# Improving a minibinder against ribulose-phosphate 3-epimerase

The target is a bacterial ribulose-phosphate 3-epimerase: MTSTRRLAPLLAPSLLAADFANLQFEIERLAGSAADWLHCDIMDGRFVPNISFGVPVLQAIGRHAKQPLDVHLMIEEPQNYLAAVRNAGATNITVHYEACPHLHRVIQQIKALGCRAGVALNPHTPVWLLEDIAADLDVVCVMSVNPGFGGQAFIPNTLRKVAALKELLVDSGSSALIEVDGGVSRDNAAALVEAGADVLVAGNFVFGSPDPVATLAELRAQLSESEMLEDESEESQHA

The starting design is a 75-residue minibinder: GMSPEQRRRAENIRELIEAEAWVLVEMGEFDPKLFRRMARMFIHKFIKDPEAIAYLERELEKLIAEAAAEARRRQ

Predicted starting complex, target first:
């Protein structure tokens, strides 16, 4: 595999943790930041016990965003909302495995809309359930908390699941990106990248800090320095 | 009374809630009971001023009545 020296992962701050009473400001200050995607969590109060609001908030985000919208649908019957979500500006549409008894059909619907298709797995859902659909996916999101609200502690078993998922995707010939959502911070980011994560979603770590833009830049620098230190360790025979 | 800043924040939230209700009505997905729960959670997440909360909850009930009536007409 020629990808063992990966560039730093994509960073996707989760707008769930942003101040929706100042939404335009929150979005605009991320322009030019280290954010690669804007992660947009849609929760319906049925699939998860919380609500974030749907299409109009996403439309408002899309009017101001400069980054691709990475939309995560934590809703029942997500197939009924795909077109509306695309029209609001989604680049990626991720549905939950657990919400889709006809997952293959939903993935094809997302692709037919011209979006990248993703599947999220709850903490208890094993990655091997994706074996027969892996080649059709663009994103696999491993939940590292239970979905439905922010501020939860990172679930350590996530590292094992990410590594197992990486092997599954390689074996399946899939080019899907591995995304991790929940409890991501400076303390676990490097381990997640080492395990195989391609995209890190960070909500409260970023927006709960005094300066979200600086926090993103620091995380970017930390992950780039970790790669430099690995290269330096291999090259340096030490003084 | 609400400060100018608290009023601005409350009005921003009210506008988002109104937009959501009418999109749901247009999609044939408006459920008054679920919408009230969703909107109240949204209000309390972002607004801490008790007067602003009370204002928004009154506006929410007016909105729900209007949206529910419109949703029934479209059925």
């Amino acid at each position: 595999m020629t990808s063992t020296r990966r560039l730093a992962p994509l960073l996707a701050p989760s707008l769930l943790a942003a101040d929706f009473a100042n939404l335009q400001f929150e979005i605009e200050r991320l322009a030019g930041s280290a954010a690669d995607w804007l992660h947009c969590d849609i929760m319906d109060g049925r699939f998860v016990p919380n609500i974030s609001f749907g299409v109009p908030v996403l439309q408002a985000i899309g009017r101001h965003a400069k980054q691709p919208l990475d939309v995560h649908l934590m809703i029942e019957e997500p197939q009924n909302y795909l077109a509306a979500v695309r029209n609001a500006g989604a680049t990626n549409i991720t549905v939950h495995y657990e919400a889709c008894p006809h997952l293959h059909r939903v993935i094809q619907q997302i692709k037919a809309l011209g979006c990248r298709a993703g599947v999220a797995l709850n903490p208890h859902t094993p990655v091997w359930l994706l074996e027969d659909i892996a080649a059709d996916l663009d994103v696999v999101c491993v939940m590292s908390v239970n979905p439905g609200f922010g501020g939860q502690a990172f679930i350590p078993n996530t590292l094992r699941k990410v590594a197992a998922l990486k092997e599954l995707l390689v074996d399946s010939g899939s080019s899907a990106l591995i995304e991790v959502d929940g409890g991501v911070s400076r303390d676990n980011a490097a381990a997640l990248v080492e395990a195989g994560a391609d995209v890190l979603v960070a909500g409260n770590f970023v927006f709960g800090s005094p300066d979200p833009v600086a926090t993103l830049a620091e995380l970017r620098a930390q992950l780039s320095e970790s790669e430099m230190l690995e290269d330096e360790s291999e090259e340096s025979q030490h003084a | 009374g609400m400060s100018p800043e608290q009023r601005r924040r409350a009005e921003n939230i009210r506008e988002l809630i109104e937009a959501e209700a009418w999109v749901l009505v247009e999609m044939g997905e408006f459920d008054p009971k679920l919408f009230r729960r969703m909107a109240r959670m949204f209000i309390h997440k972002f607004i801490k001023d008790p007067e602003a909360i009370a204002y928004l909850e009154r506006e929410l009930e007016k909105l729900i009545a209007e949206a529910a009536a419109e949703a029934r007409r479209r059925q």

The site on the target combines loops and helices. One loop carries D19, F20, A21 and N22. Another runs through I51, S52, F53 and G54 into a helix bearing V55, P56 and V57, with the helical residues N80, Y81 and A84 nearby. Nothing here is measured in the laboratory: every structure and every change in binding is a computed prediction.

Each candidate is made from the current lead, the best design so far, and compared with it. Mutations always refer to the binder. The first lead is the starting design, which cannot be placed on the target with confidence.

1. The first candidate carries V23→F in helix 1. With the starting pose uncertain, the valine has no contacts to describe. When this mutation is applied, predicted binding goes up sharply, and the candidate becomes the current lead. The phenylalanine rests against target V55, P56, Y81 and A84. Its ring probably reaches across a largely nonpolar patch that valine is too short to cover, giving the binder a definite seat.

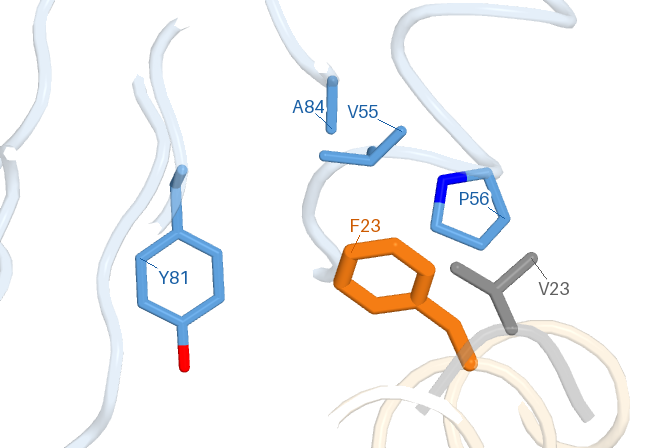
V23→F beside target V55, P56, Y81 and A84, with the old side chain in gray, the new one in orange and target residues in blue. Only one of the repeated predictions is pictured each time, with dashes for its possible hydrogen bonds; the description keeps to bonds found in a majority of the models.

2. Next come R8→M in helix 1 and F35→L and F46→W in helix 2. R8 hydrogen-bonds to target N22, F35 has no lasting target contact, and F46 lies against target D19 and F20. Introduced into the current lead, the mutations produce a large loss in computed binding and are dropped. The binder adopts a different pose, with W46 against target V170, G173 and S174 and neither M8 nor L35 engaged. Tryptophan may be too bulky for the original spot, though its effect is not isolated.

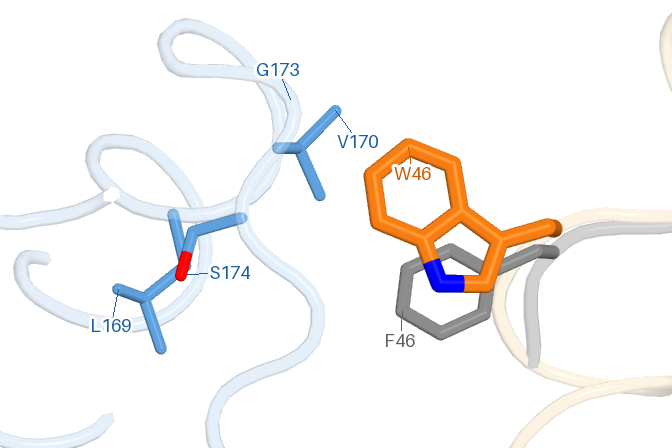
F46→W with target L169, V170, G173 and S174, the old binder superimposed on the new pose.

3. This candidate combines R14→K in helix 1 with F42→L and F46→N in helix 2. R14 has no regular partner on the target, while F42 touches target F20 and F53, and F46 touches target D19 and F20. The predicted direction for binding is steeply downward, so the lead stays. L42 keeps target F20 but loses F53, and N46 meets target F20 and hydrogen-bonds to its backbone. Removing both rings may leave too little nonpolar surface buried, but no single mutation can be blamed.

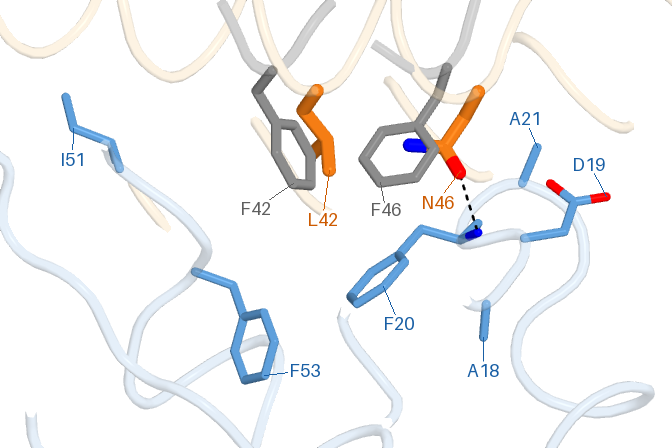
F42→L and F46→N near target D19, F20, I51 and F53.

4. I13→V shortens a helix 1 side chain that sits against target F20 and A21. The variant is expected to bind much less strongly and is set aside. Valine reaches only target A21, and binder R8 loses its hydrogen bond to target N22. The extra carbon of isoleucine seems to supply the reach needed to meet target F20.

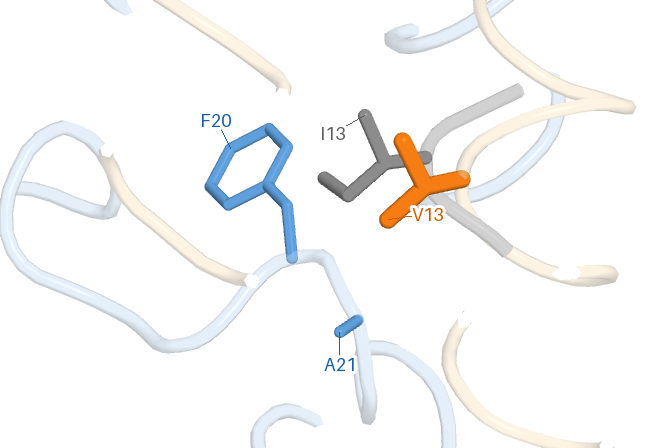
I13→V beside target F20 and A21.

5. I13→Y puts an aromatic side chain in place of the same isoleucine, next to target F20 and A21. The modelled result is a large loss of binding relative to the current lead, which is kept. The binder no longer has a reliable placement, suggesting that the space by this loop cannot hold a long, rigid side chain.

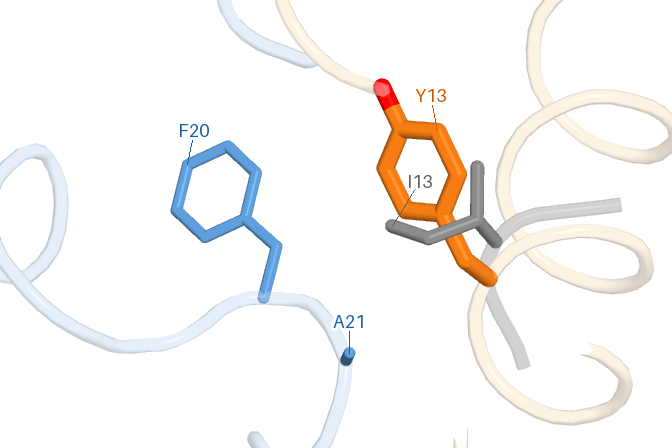
I13→Y with target F20 and A21.

6. R8→Q replaces the helix 1 arginine that hydrogen-bonds to target N22 with a shorter, neutral residue. With this mutation, predicted binding stays about flat, and the lead is unchanged. Glutamine makes no persistent contact with the target. The arginine's bond therefore appears to be worth little, as is common where water can serve as an alternative partner.

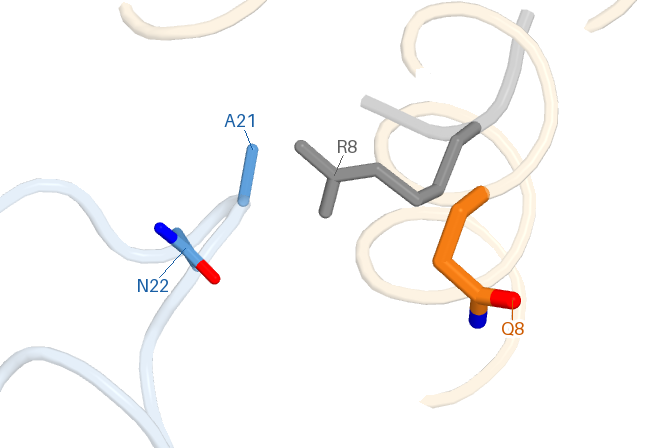
R8→Q near target A21 and N22.

7. N12→R lengthens a helix 1 residue that touches target A21 and hydrogen-bonds to its backbone. In the current lead it produces a large predicted loss and is not kept. Arginine retains that bond and adds another to target N22, but the pose shifts. Binder R8 loses its bond to target N22, binder E20 its bond to the target G54 backbone, and binder E29 its salt bridge with target R46. Making room for arginine apparently costs more across the interface than it earns locally.

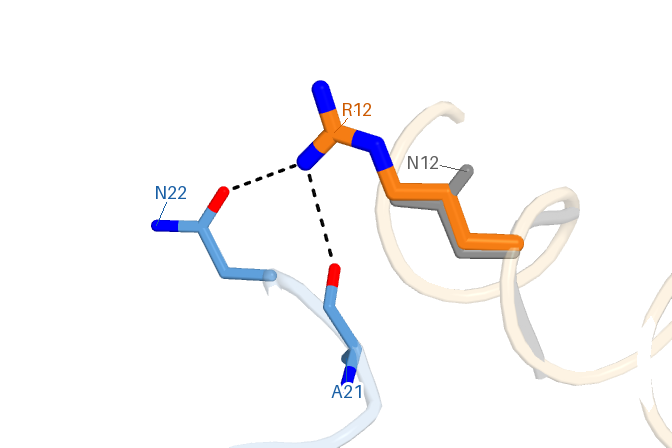
N12→R beside target A21 and N22.

8. I13→A reduces the isoleucine touching target F20 and A21 to a methyl side chain. Computed binding heads sharply downward, and the lead stands. No dependable pose emerges. Together with valine and tyrosine, this suggests a closely fitted position, where neither a smaller side chain nor an aromatic one can stand in for isoleucine.

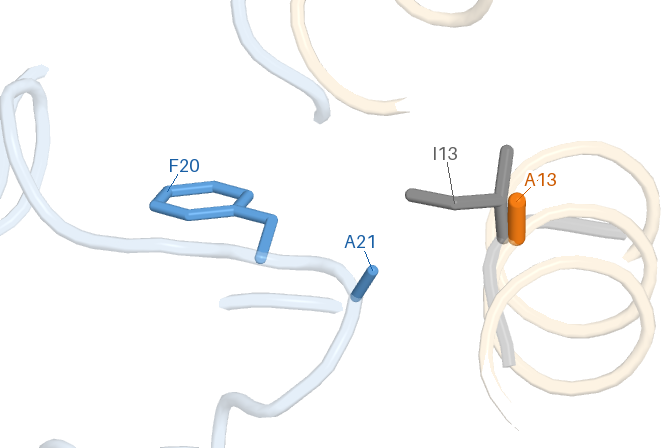
I13→A with target F20 and A21, the variant superimposed on the earlier design's pose.

9. L16→Y enlarges a helix 1 leucine that contacts target V57. This variant is predicted to bind less strongly, so leucine stays. Tyrosine reaches target L23 and A60 as well as V57, but binder E20 loses its bond to the target G54 backbone, and binder E29 its salt bridge with target R46. The ring probably gains its wider contact by disturbing the fit elsewhere.

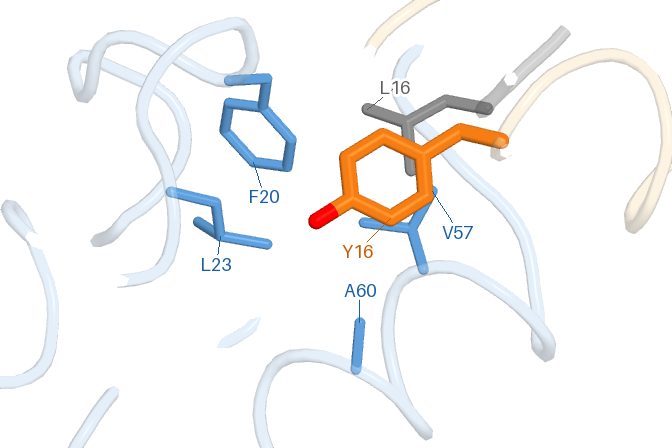
L16→Y among target F20, L23, V57 and A60.

10. F42→D exchanges the helix 2 ring that meets target F20 and F53 for a short, acidic side chain. The computed result is a large loss of binding against the current lead, which remains in place. The binder's position becomes uncertain. Aspartate likely both removes the aromatic packing and brings a charge to a surface that cannot make up for lost water.

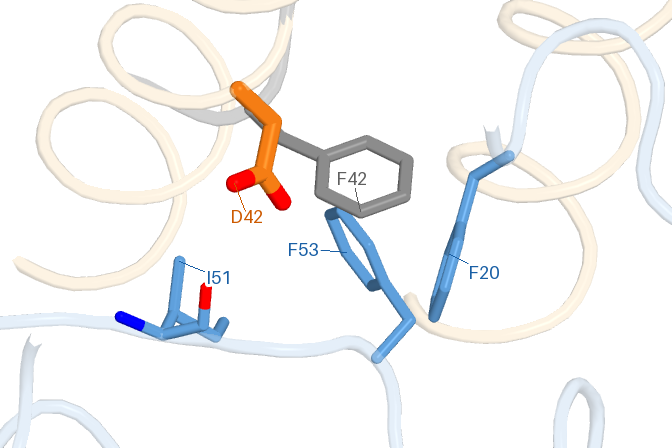
F42→D with target F20, I51 and F53, the variant superimposed on the earlier design's pose.

11. M38→F changes a flexible helix 2 residue lying against target I51. Once it is applied, predicted binding goes up, and this candidate, carrying F23 and F38, becomes the current lead. Phenylalanine still touches target I51. The new contacts come from binder E20, which settles against target G54 and P56 and hydrogen-bonds to the backbone of target V57. The stiffer side chain may help indirectly, by improving how helix 1 sits.

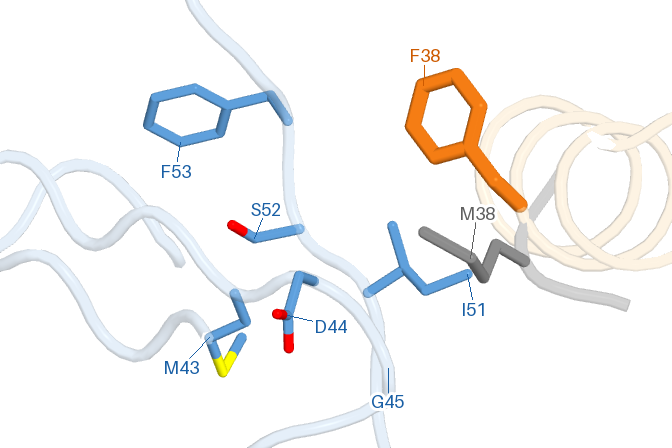
M38→F near target D44, G45, I51, S52 and F53.

12. E20→S shortens that helix 1 glutamate, which lies along target G54, P56 and V57 and bonds to the backbone at G54 and V57. The mutation produces a loss in modelled binding and is discarded. Serine only grazes target P56 and V57. Backbone NH groups at the start of a helix are good partners for a carboxylate, and serine probably lacks both the reach and the charge to use them.

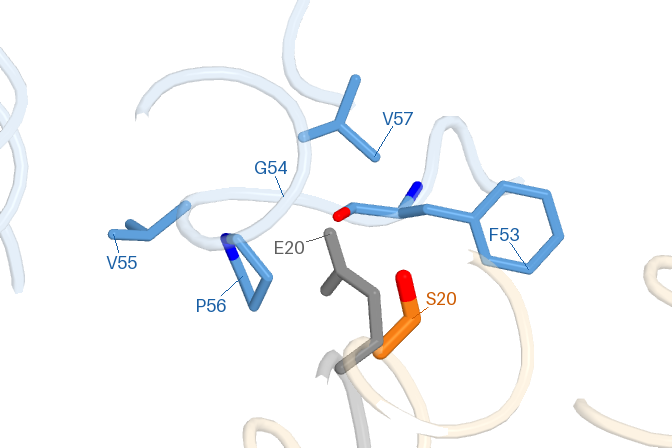
E20→S beside target G54, V55, P56 and V57.

13. M27→R places a charge in helix 1 where methionine touches target Y81. Predicted binding moves in neither direction to any clear degree, so the lead keeps methionine. Arginine maintains contact with target Y81 and hydrogen-bonds to the backbone of target N80, while binder F23 parts from target Y81. The gain and the loss may cancel.

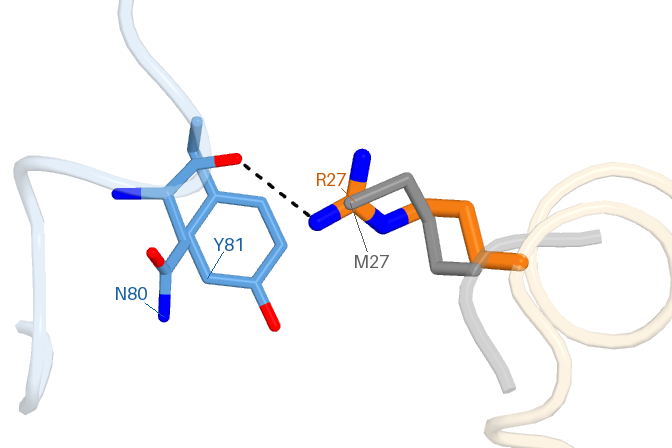
M27→R with target N80 and Y81.

14. R8→M, E20→I and F38→I come together. In the lead, R8 bonds to target N22, E20 bonds to the backbone of target G54 and V57, and F38 touches target I51. The variant is expected to bind far less strongly and is not carried forward. It has no trustworthy pose to inspect. Isoleucine cannot make the glutamate's hydrogen bonds, a plausible cause given E20→S, although the other mutations may contribute.

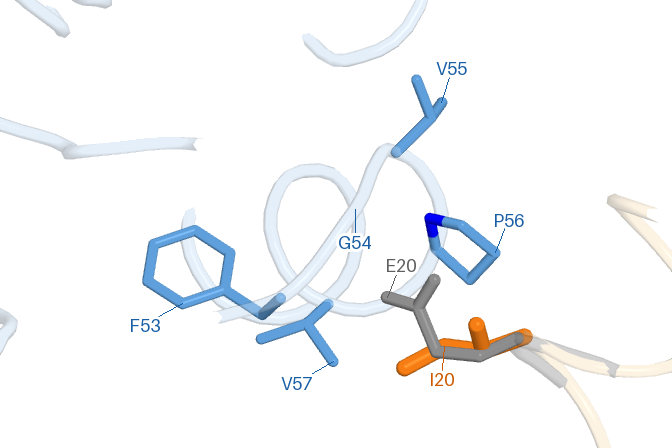
E20→I with target G54, V55, P56 and V57, the variant superimposed on the earlier design's pose.

15. This candidate joins F23→W, M27→R and F46→N. F23 covers target V55, P56, Y81 and A84, M27 touches target Y81, and F46 meets target D19 and F20. The result is a predicted gain in binding, and all three mutations enter the current lead. W23 keeps the phenylalanine's partners except A84. R27 touches target Y81 and bonds to the target N80 backbone, N46 touches target F20 and bonds to its backbone, and binder E29 now leans on target Y81. Since M27→R alone changes little and F46→N also appears in a much weaker candidate, the benefit may come from tryptophan or from the combination.

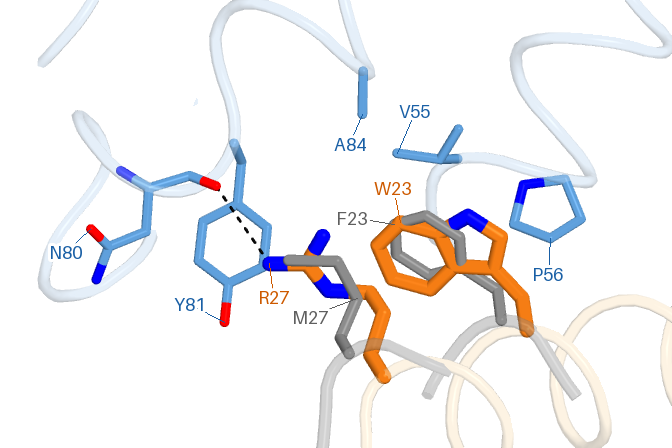
F23→W and M27→R among target V55, P56, N80, Y81 and A84.

16. E29→Q, in the loop after helix 1, is combined with L34→F and N46→E in helix 2. E29 hydrogen-bonds to target Y81, L34 contacts target I51, and N46 bonds to the target F20 backbone. With these applied, computed binding falls steeply, and the lead is retained. The binder cannot be placed reliably, so contacts offer no explanation. Repulsion between E46 and target D19 is one possibility, and crowding by F34 another.

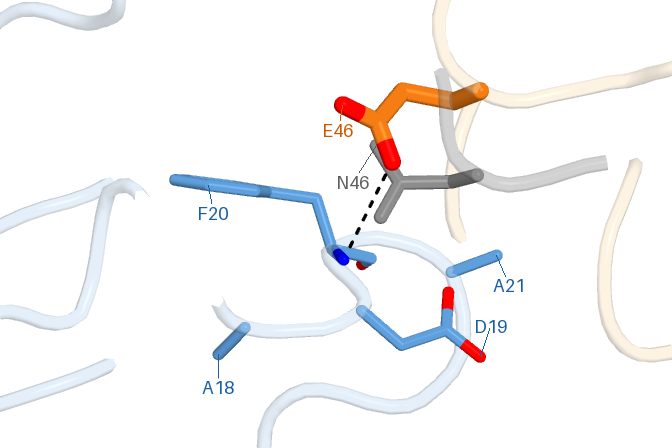
N46→E near target A18, D19, F20 and A21.

17. I13→F and L16→I in helix 1 accompany I47→V in the loop after helix 2. I13 sits against target F20 and A21, L16 touches target V57, and I47 just brushes target A21. Introduced into the current lead, they produce a large predicted loss and are dropped. No clear binding arrangement remains. The earlier sensitivity of position 13 makes I13→F a likely cause, though this candidate does not isolate it.

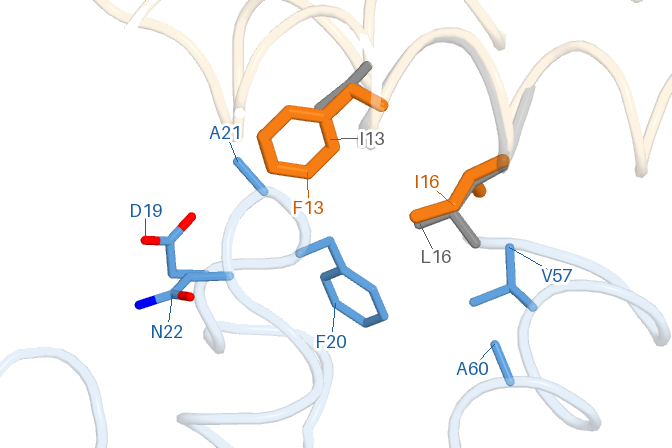
I13→F and L16→I with target F20, A21, V57 and A60, the variant superimposed on the earlier design's pose.

The best design overall is candidate 15, which differs from the start by V23→W, M27→R, M38→F and F46→N. It has a confidently modelled interface and is predicted to bind far better than the starting design.

Its sequence is: GMSPEQRRRAENIRELIEAEAWWLVERGEFDPKLFRRFARMFIHKNIKDPEAIAYLERELEKLIAEAAAEARRRQ

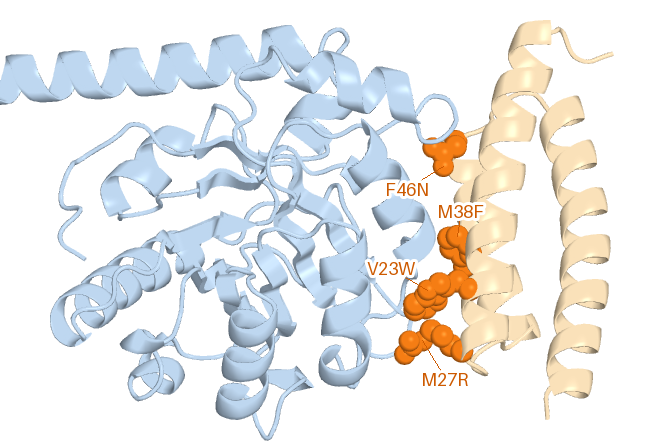
The whole final complex, with the target in pale blue, the binder in pale orange and the side chains that differ from the start as orange spheres.

Against this target, the predictions favor two helices that cover nonpolar patches and hydrogen-bond to nearby backbone. The clearest preference is for an aromatic ring at binder position 23, over target V55, P56 and Y81. Phenylalanine gives a large predicted gain alone, and tryptophan serves in the best combination. Binder position 38 favors phenylalanine over methionine, and in the final complex it meets target I51, S52 and F53. Around target F20, the predictions favor isoleucine at binder position 13 and phenylalanine at 42, while leucine at 16 suits target V57.

Among polar residues, they favor glutamate at binder position 20 for the backbone of target G54 and V57, and asparagine at 12 for the backbone of target A21. Binder R27 and N46 add backbone bonds, though neither is shown to help alone, and the bond made by binder R8 appears dispensable.

The predictions argue against resizing binder I13, putting an acidic residue at 42 or shortening E20. They also disfavor arginine at 12 and tyrosine at 16, where new local contacts come with the loss of interactions elsewhere along the interface.